Q: The target is a DUF6922 domain-containing protein from Candidatus Roizmanbacteria: MPNSLPLGFQKYFWDTDLKIINPKKNAVYVVERLLEWGDAKTIHWLENAYGRTYLKKIIIKTRRLSPKSANFYAHFYLINPKRILCLQKGFPQKQRTIWNRWVN

The starting binder is a nanobody, numbered sequentially along its chain: QVKLEESGGGSVQAGGSLRLSCAASGHISSNYLMGWFRQVPGKEREGVARIRRSDGSTWYADSVRDRFTISQDNAKNTVYLQMNSLKLEDTAIYYCTLLNLERPNWYYFPPVWGQGTQVTVSS

A model of the two together, with the target as the first chain:
């Protein structure tokens, strides 16, 4: 388990100084942010740092993935979409991201 | 590359008013949203209000609608948030935010956040 995030990841954490983020203590926050906004290199880093089992657990339970991202990971990790909270019928739009209503 | 300079904020009794200002500088497109999010420690940030530079269209969270007014001075790339009839639940750190609409790839053009301004409403 790394003690800190790679410095190149600061762009994904526009609301927090990277230096105060602890990958172990703040694991859910880090994983949710990087799954939504990261690229392929970021996903590879997540798998090495946390393992696929943990990432799948977060994908299933998270309330913060967009439908586009959640569908991608359902396919990528072979997760039944019906198990993913963010893809369930009637899931509230305003709980998906802090940006949802502000941008639209 | 884009900087946000925030001002305003402070302490006020319930029912009072405050006005926040945020000026953007640097390489700024003419197509952006500016406005505010707020955060109570231990809770997720939530959108408060924003205005679109190009047409002045606004959005407000339901909790602040009819009490807060966002406006802009495009010559100065500055937005203002007039906060009236303040309530205890409005106590939070308010973050000025700019989002470039011409470059949807947030990897290269992420949202810009101010440093945050404390607003405290007391009874």
């Amino acid at each position: 388990m790394p003690n800190s995030l790679p410095l190149g990841f600061q762009k994904y954490f526009w609301d927090t100084d990277l230096k105060i983020i602890n990958p172990k203590k703040n694991a859910v926050y880090v994983v949710e942010r990087l799954l939504e906004w990261g690229d392929a290199k970021t996903i590879h880093w997540l798998e090495n740092a946390y393992g696929r089992t943990y990432l799948k657990k977060i994908i299933i339970k998270t309330r913060r993935l967009s439908p586009k991202s959640a569908n991608f990971y359902a396919h990528f990790y072979l997760i039944n979409p019906k198990r993913i909270l963010c893809l369930q019928k009637g899931f509230p739009q305003k709980q998906r991201t802090i940006w949802n209503r502000w941008v639209n | 590359q884009v900087k946000l300079e925030e001002s305003g904020g402070g302490s006020v009794q319930a029912g009072g008013s405050l006005r926040l200002s945020c000026a953007a500088s640097g390489h700024i497109s003419s197509n952006y949203l500016m406005g505010w999010f707020r955060q109570v420690p231990g809770k997720e940030r939530e959108g408060v209000a924003r205005i679109r530079r190009s047409d002045g269209s606004t959005w407000y969270a339901d909790s602040v609608r009819d009490r807060f007014t966002i406006s802009q001075d495009n010559a100065k790339n500055t937005v203002y948030l007039q906060m009236n009839s303040l309530k205890l639940e409005d106590t939070a750190i308010y973050y000025c935010t700019l989002l470039n609409l011409e470059r949807p790839n947030w990897y290269y053009f992420p949202p810009v956040w101010g440093q945050g301004t404390q607003v405290t409403v007391s009874s």

A: All structures and binding effects here are computed, not measured.

Q: The first mutant is R50S, in the binder's CDR2. The arginine packs on target W102 and hydrogen-bonds to the backbone of target W102 and N104. What happens?

A: Predicted affinity decreases, and no reliable pose emerges. Serine is probably too short to make those bonds or cover the tryptophan.

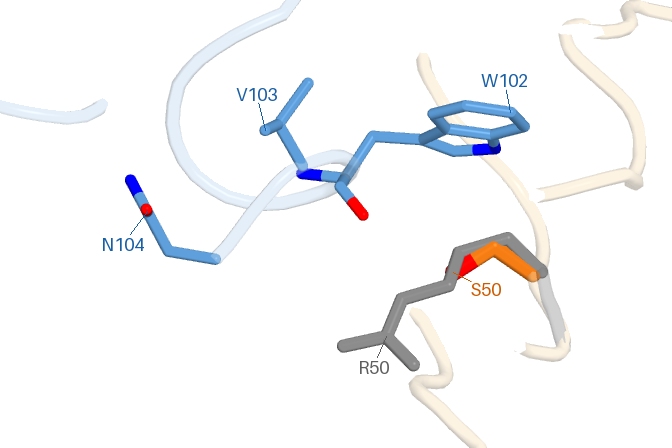
R50S near target W102, V103 and N104, with the old side chain gray, the new one orange and target residues blue. Each close-up shows one of several predicted models, with close polar atoms joined by dashes; the discussion ignores those that don't recur across predictions.

Q: What about G35I, R50T and Y107H together? Binder G35 in CDR1 grazes target W102, and Y107 in CDR3 rests on target K11.

A: This mutant is predicted to bind more weakly than the start, with an uncertain placement. Losing the arginine may contribute, but the edits cannot be separated.

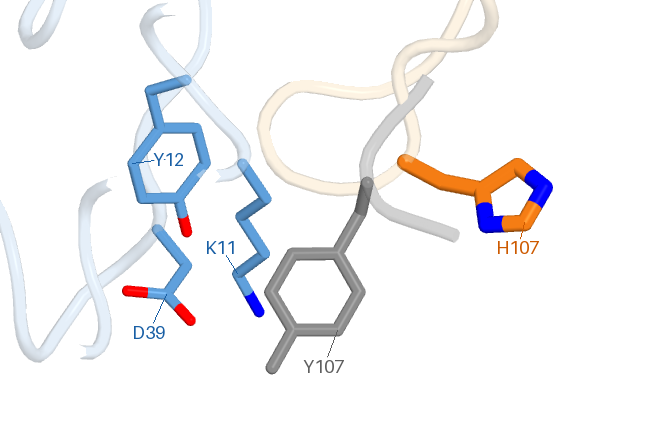
Y107H with target K11, Y12 and D39.

Q: Next come R50Y, L99S and P111L. In CDR3, L99 touches target V103, and P111 lies against target W14 and W99.

A: The modelled interface deteriorates, leaving no trustworthy pose. Lost hydrogen bonds or disturbed nonpolar packing could each be responsible.

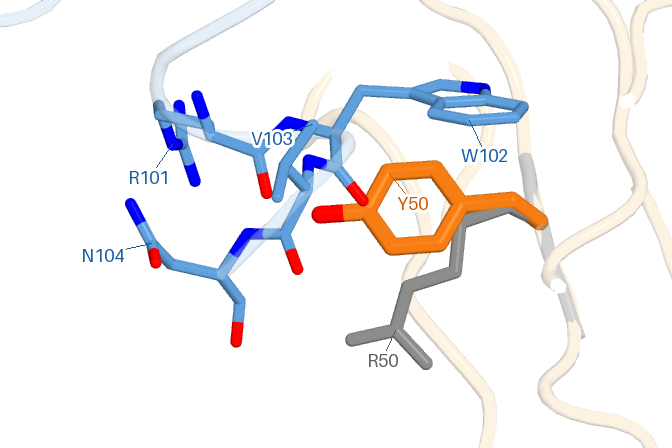
R50Y with target R101, W102, V103 and N104.

Q: And N100K, W106N and Y107F, all in CDR3? N100 has no steady contact, W106 packs on target W14, W37 and W99, and Y107 meets target K11.

A: Predicted affinity increases greatly, making this the best design so far. K100 has no steady partner either, but N106 meets target F72, and F107 lies against target G38, D39, I43 and F72. Binder L99 gains target W37 and W99, and binder Y108 gains target E36. Binder D62 loses its salt bridge to target R101, binder R65 moves away from that like charge, and binder W113 leaves target I98. The loop seems to settle into a better fit, though no single edit can take the credit.

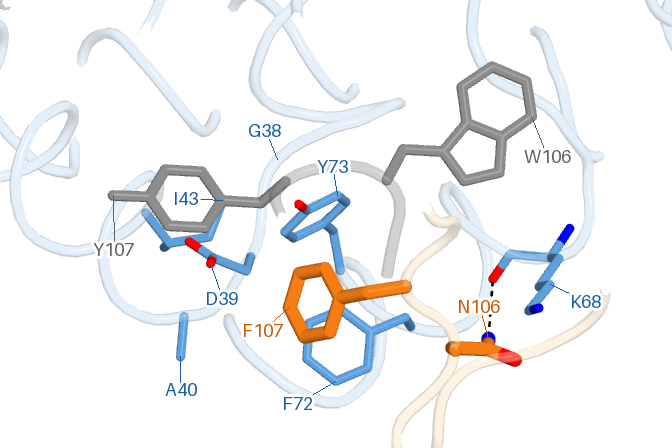
Y107F and W106N with target G38, D39, A40, I43, K68, F72 and Y73.

Q: On that design, what do G35R, R52Y and F107M do? G35 skims target W102, R52 in CDR2 brushes target V103 and N104, and F107 has the packing just described.

A: They are predicted to weaken binding sharply, and the pose is unresolved. Crowding at binder position 35 or loss of the ring at 107 might be involved.

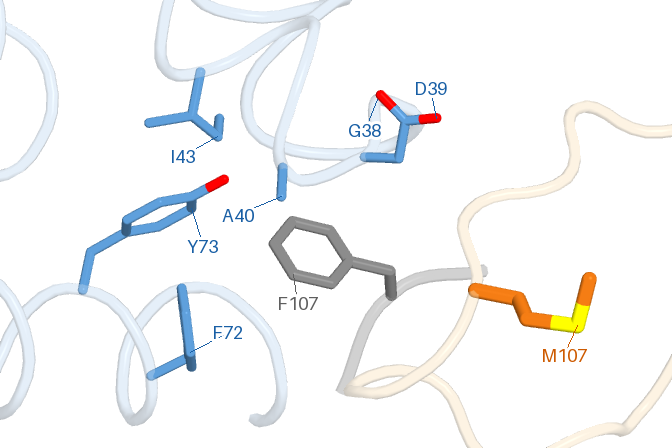
F107M with target G38, D39, A40, I43, F72 and Y73.

Q: How does E102K fare? This CDR3 glutamate makes no lasting contact with the target.

A: It is expected to enhance affinity and is carried forward. The lysine lightly touches target G38 and D39. Binder N106 gains a backbone hydrogen bond to target K68, while F107 trades target G38, D39 and I43 for K68 and S69. A positive charge plausibly suits the neighborhood of acidic D39 better than a negative one.

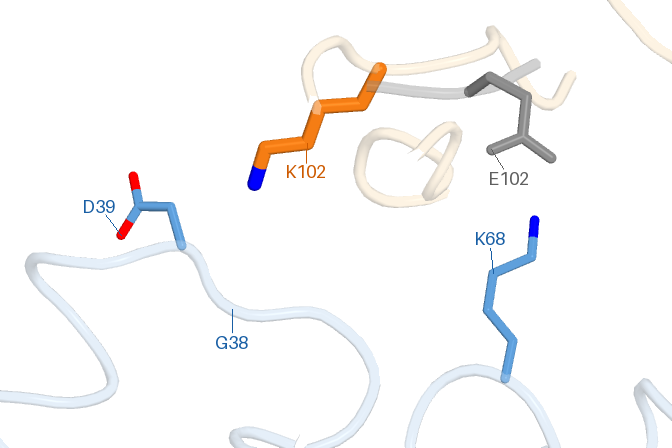
E102K with target G38, D39 and K68.

Q: Now take G35A, Y108I and P111F. G35 is just within reach of target W102, Y108 brushes target W37 and V103, and P111 packs on target W14, W37 and W99.

A: This mutant is predicted to bind far more weakly than the best design so far, without a dependable pose. Phenylalanine may not fit the proline's space, but the other edits could matter too.

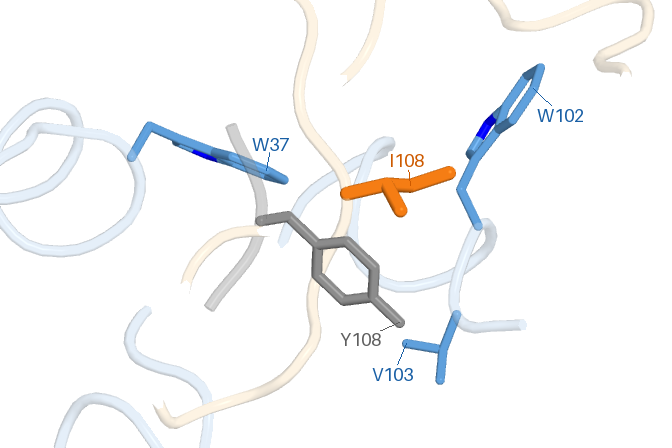
Y108I with target W37, W102 and V103.

Q: What of G35M, F107Y and P110V? G35 grazes target W102, F107 contacts target K68, S69 and F72, and P110 in CDR3 sits on target K11 and Y12.

A: Predicted affinity decreases steeply, and the placement is unclear. Added bulk, an added hydroxyl and a less constrained loop are all possible causes.

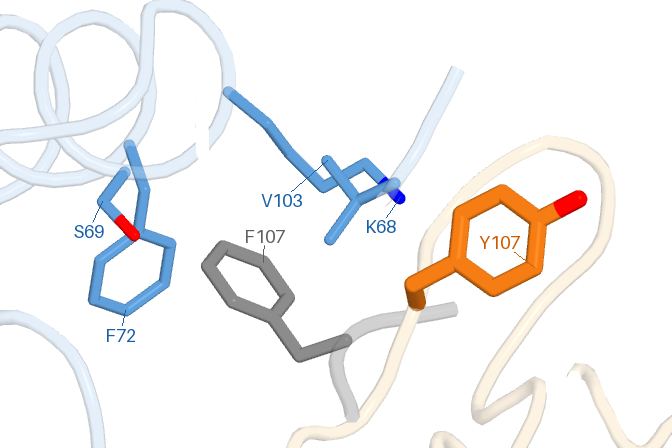
F107Y with target K68, S69, F72 and V103.

Q: And Y108T alone, where the tyrosine has only light contact with target W37 and V103?

A: It is expected to reduce affinity greatly. Threonine packs on target W37, while binder F107 shifts from target K68 and S69 to D39, A40 and I43. The tyrosine's own contacts hardly explain so large an effect; it may hold the loop in shape.

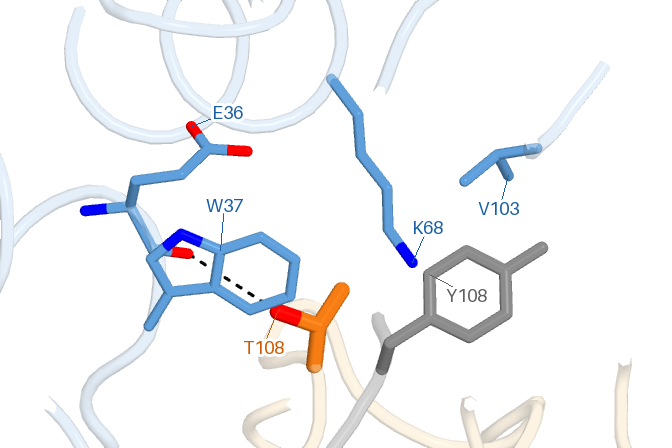
Y108T with target E36, W37, K68 and V103.

Q: What does R50Q do? The arginine still packs on target W102 and bonds to the backbone of W102 and N104.

A: The modelled interface deteriorates badly. Glutamine keeps the packing on target W102 but loses the hydrogen bonds. Together with R50S, this suggests that the site needs arginine's reach and hydrogen-bond donors.

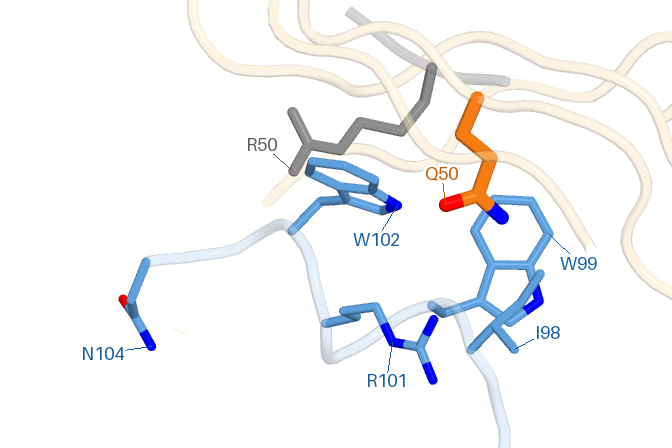
R50Q with target I98, W99, R101, W102 and N104.

Q: How about K102R, replacing the lysine that skims target G38 and D39?

A: Predicted affinity is essentially unchanged, and the lysine stays. Arginine brushes the same residues plus target W37. Charge seems to matter more here than exact shape.

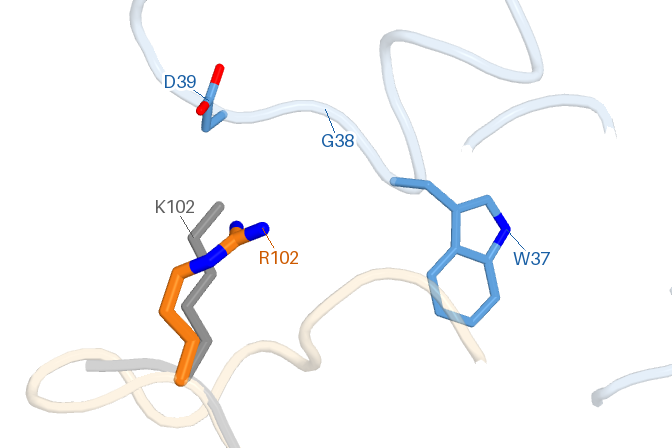
K102R with target W37, G38 and D39.

Q: Next are R52Y, N106D and F107M. R52 now hydrogen-bonds to the backbone of target N104, N106 has its backbone bond to target K68, and F107 packs on target K68, S69 and F72.

A: Together they are predicted to weaken binding greatly, with no credible pose. R52Y and F107M also appear in an earlier mutant with much lower predicted affinity, but neither is tested alone.

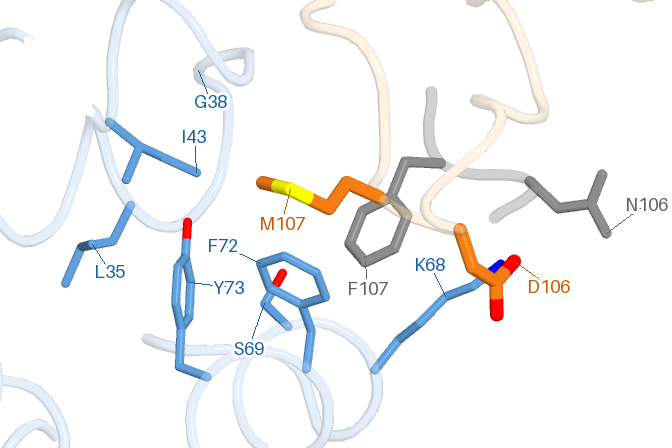
F107M and N106D with target L35, G38, I43, K68, S69, F72 and Y73.

Q: What happens with T97Y? This CDR3 threonine lies against target W99 and W102.

A: Predicted affinity decreases sharply, and the binder has no well-defined placement. A tyrosine ring is probably too big for the space beside those tryptophans.

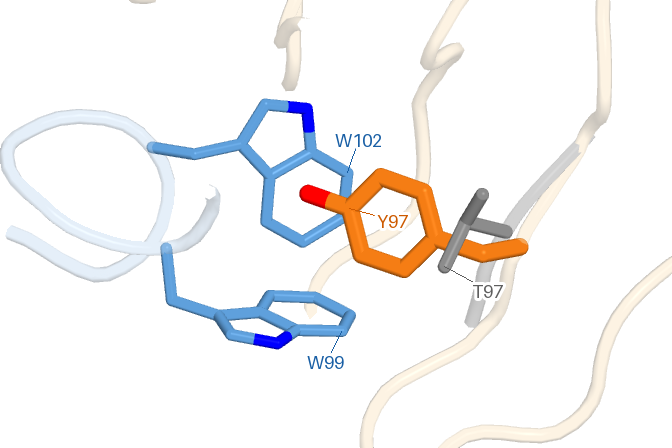
T97Y with target W99 and W102.

Q: And N106W, which restores the original tryptophan where asparagine makes a backbone bond to target K68?

A: The mutant is predicted to bind more weakly. Tryptophan packs on target F72 and Y73, but the bond to K68 disappears. Its bulk may pull the loop's backbone out of position.

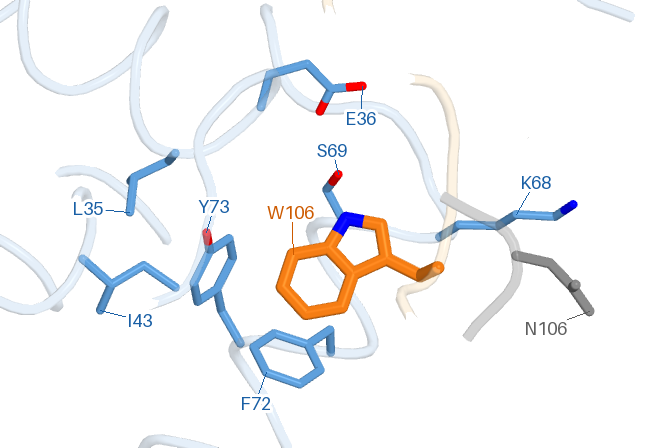
N106W with target L35, E36, I43, K68, S69, F72 and Y73.

Q: What about P111A, at the proline nestled against target W14, W37 and W99?

A: It is expected to reduce affinity substantially, and the pose is uncertain. Alanine offers the aromatic rings less surface and probably loosens the loop.

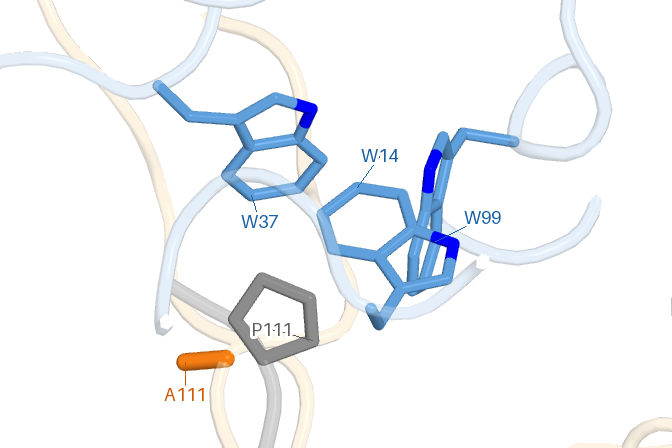
P111A with target W14, W37 and W99.

Q: And P111R, against those same tryptophans?

A: Here too the modelled interface deteriorates severely, with no reliable pose. Since both a smaller and a longer replacement fare poorly, proline's compact, rigid ring is likely what suits this site.

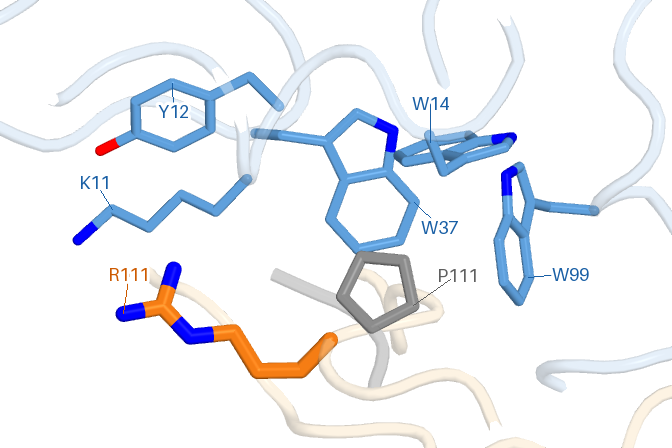
P111R with target K11, Y12, W14, W37 and W99.

Q: How does L33P fare? This CDR1 leucine packs on target W102 and V103.

A: It is predicted to strengthen binding and is kept. Proline packs only on target W102. Binder R52 hydrogen-bonds to the backbone of target V103, binder K102 does so to that of target G38, and binder W59 gains target I98. Binder E44 loses both its salt bridge to target R64 and its contact with target I98. The compact ring may let neighboring loops settle closer.

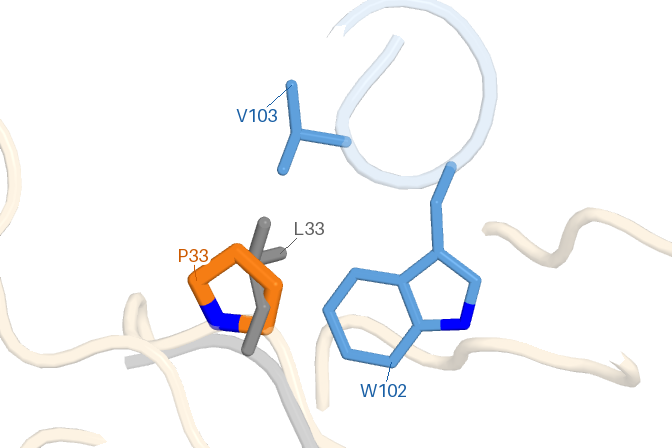
L33P with target W102 and V103.

Q: Which design comes out best overall?

A: The one carrying L33P, N100K, E102K, W106N and Y107F. It is predicted to bind far more tightly than the start, with a confidently modelled interface. Its sequence is: QVKLEESGGGSVQAGGSLRLSCAASGHISSNYPMGWFRQVPGKEREGVARIRRSDGSTWYADSVRDRFTISQDNAKNTVYLQMNSLKLEDTAIYYCTLLKLKRPNNFYFPPVWGQGTQVTVSS

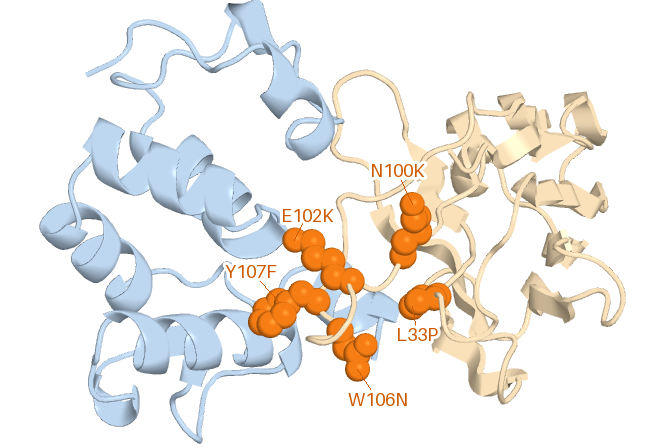
The whole final complex, with the target pale blue, the binder pale orange and side chains that differ from the start as orange spheres.

Q: What does this target want from a binder?

A: The predictions favor close packing around its tryptophans. Target W102 is central, surrounded by binder P33, F37, R50, W59, T97 and L99, with backbone hydrogen bonds involving binder W36 and A49. Binder position 50 wants arginine to reach the target's backbone, and 97 suits a small side chain such as threonine. Proline at 111 fits target W14, W37 and W99, with binder L99 and W113 packing alongside.

Elsewhere in the binder's CDR3, the predictions favor lysine or arginine at 102 near target D39, asparagine over tryptophan at 106, and tyrosine over threonine at 108. Binder F107 covers target K68, S69 and F72, though its contribution is never isolated.

They argue against shortening R50, putting a large ring at 97, replacing P111 or placing an acid at 102. Every mutant that enlarges binder G35 also has lower predicted affinity, but always in company with other edits, so keeping that glycine is only a precaution.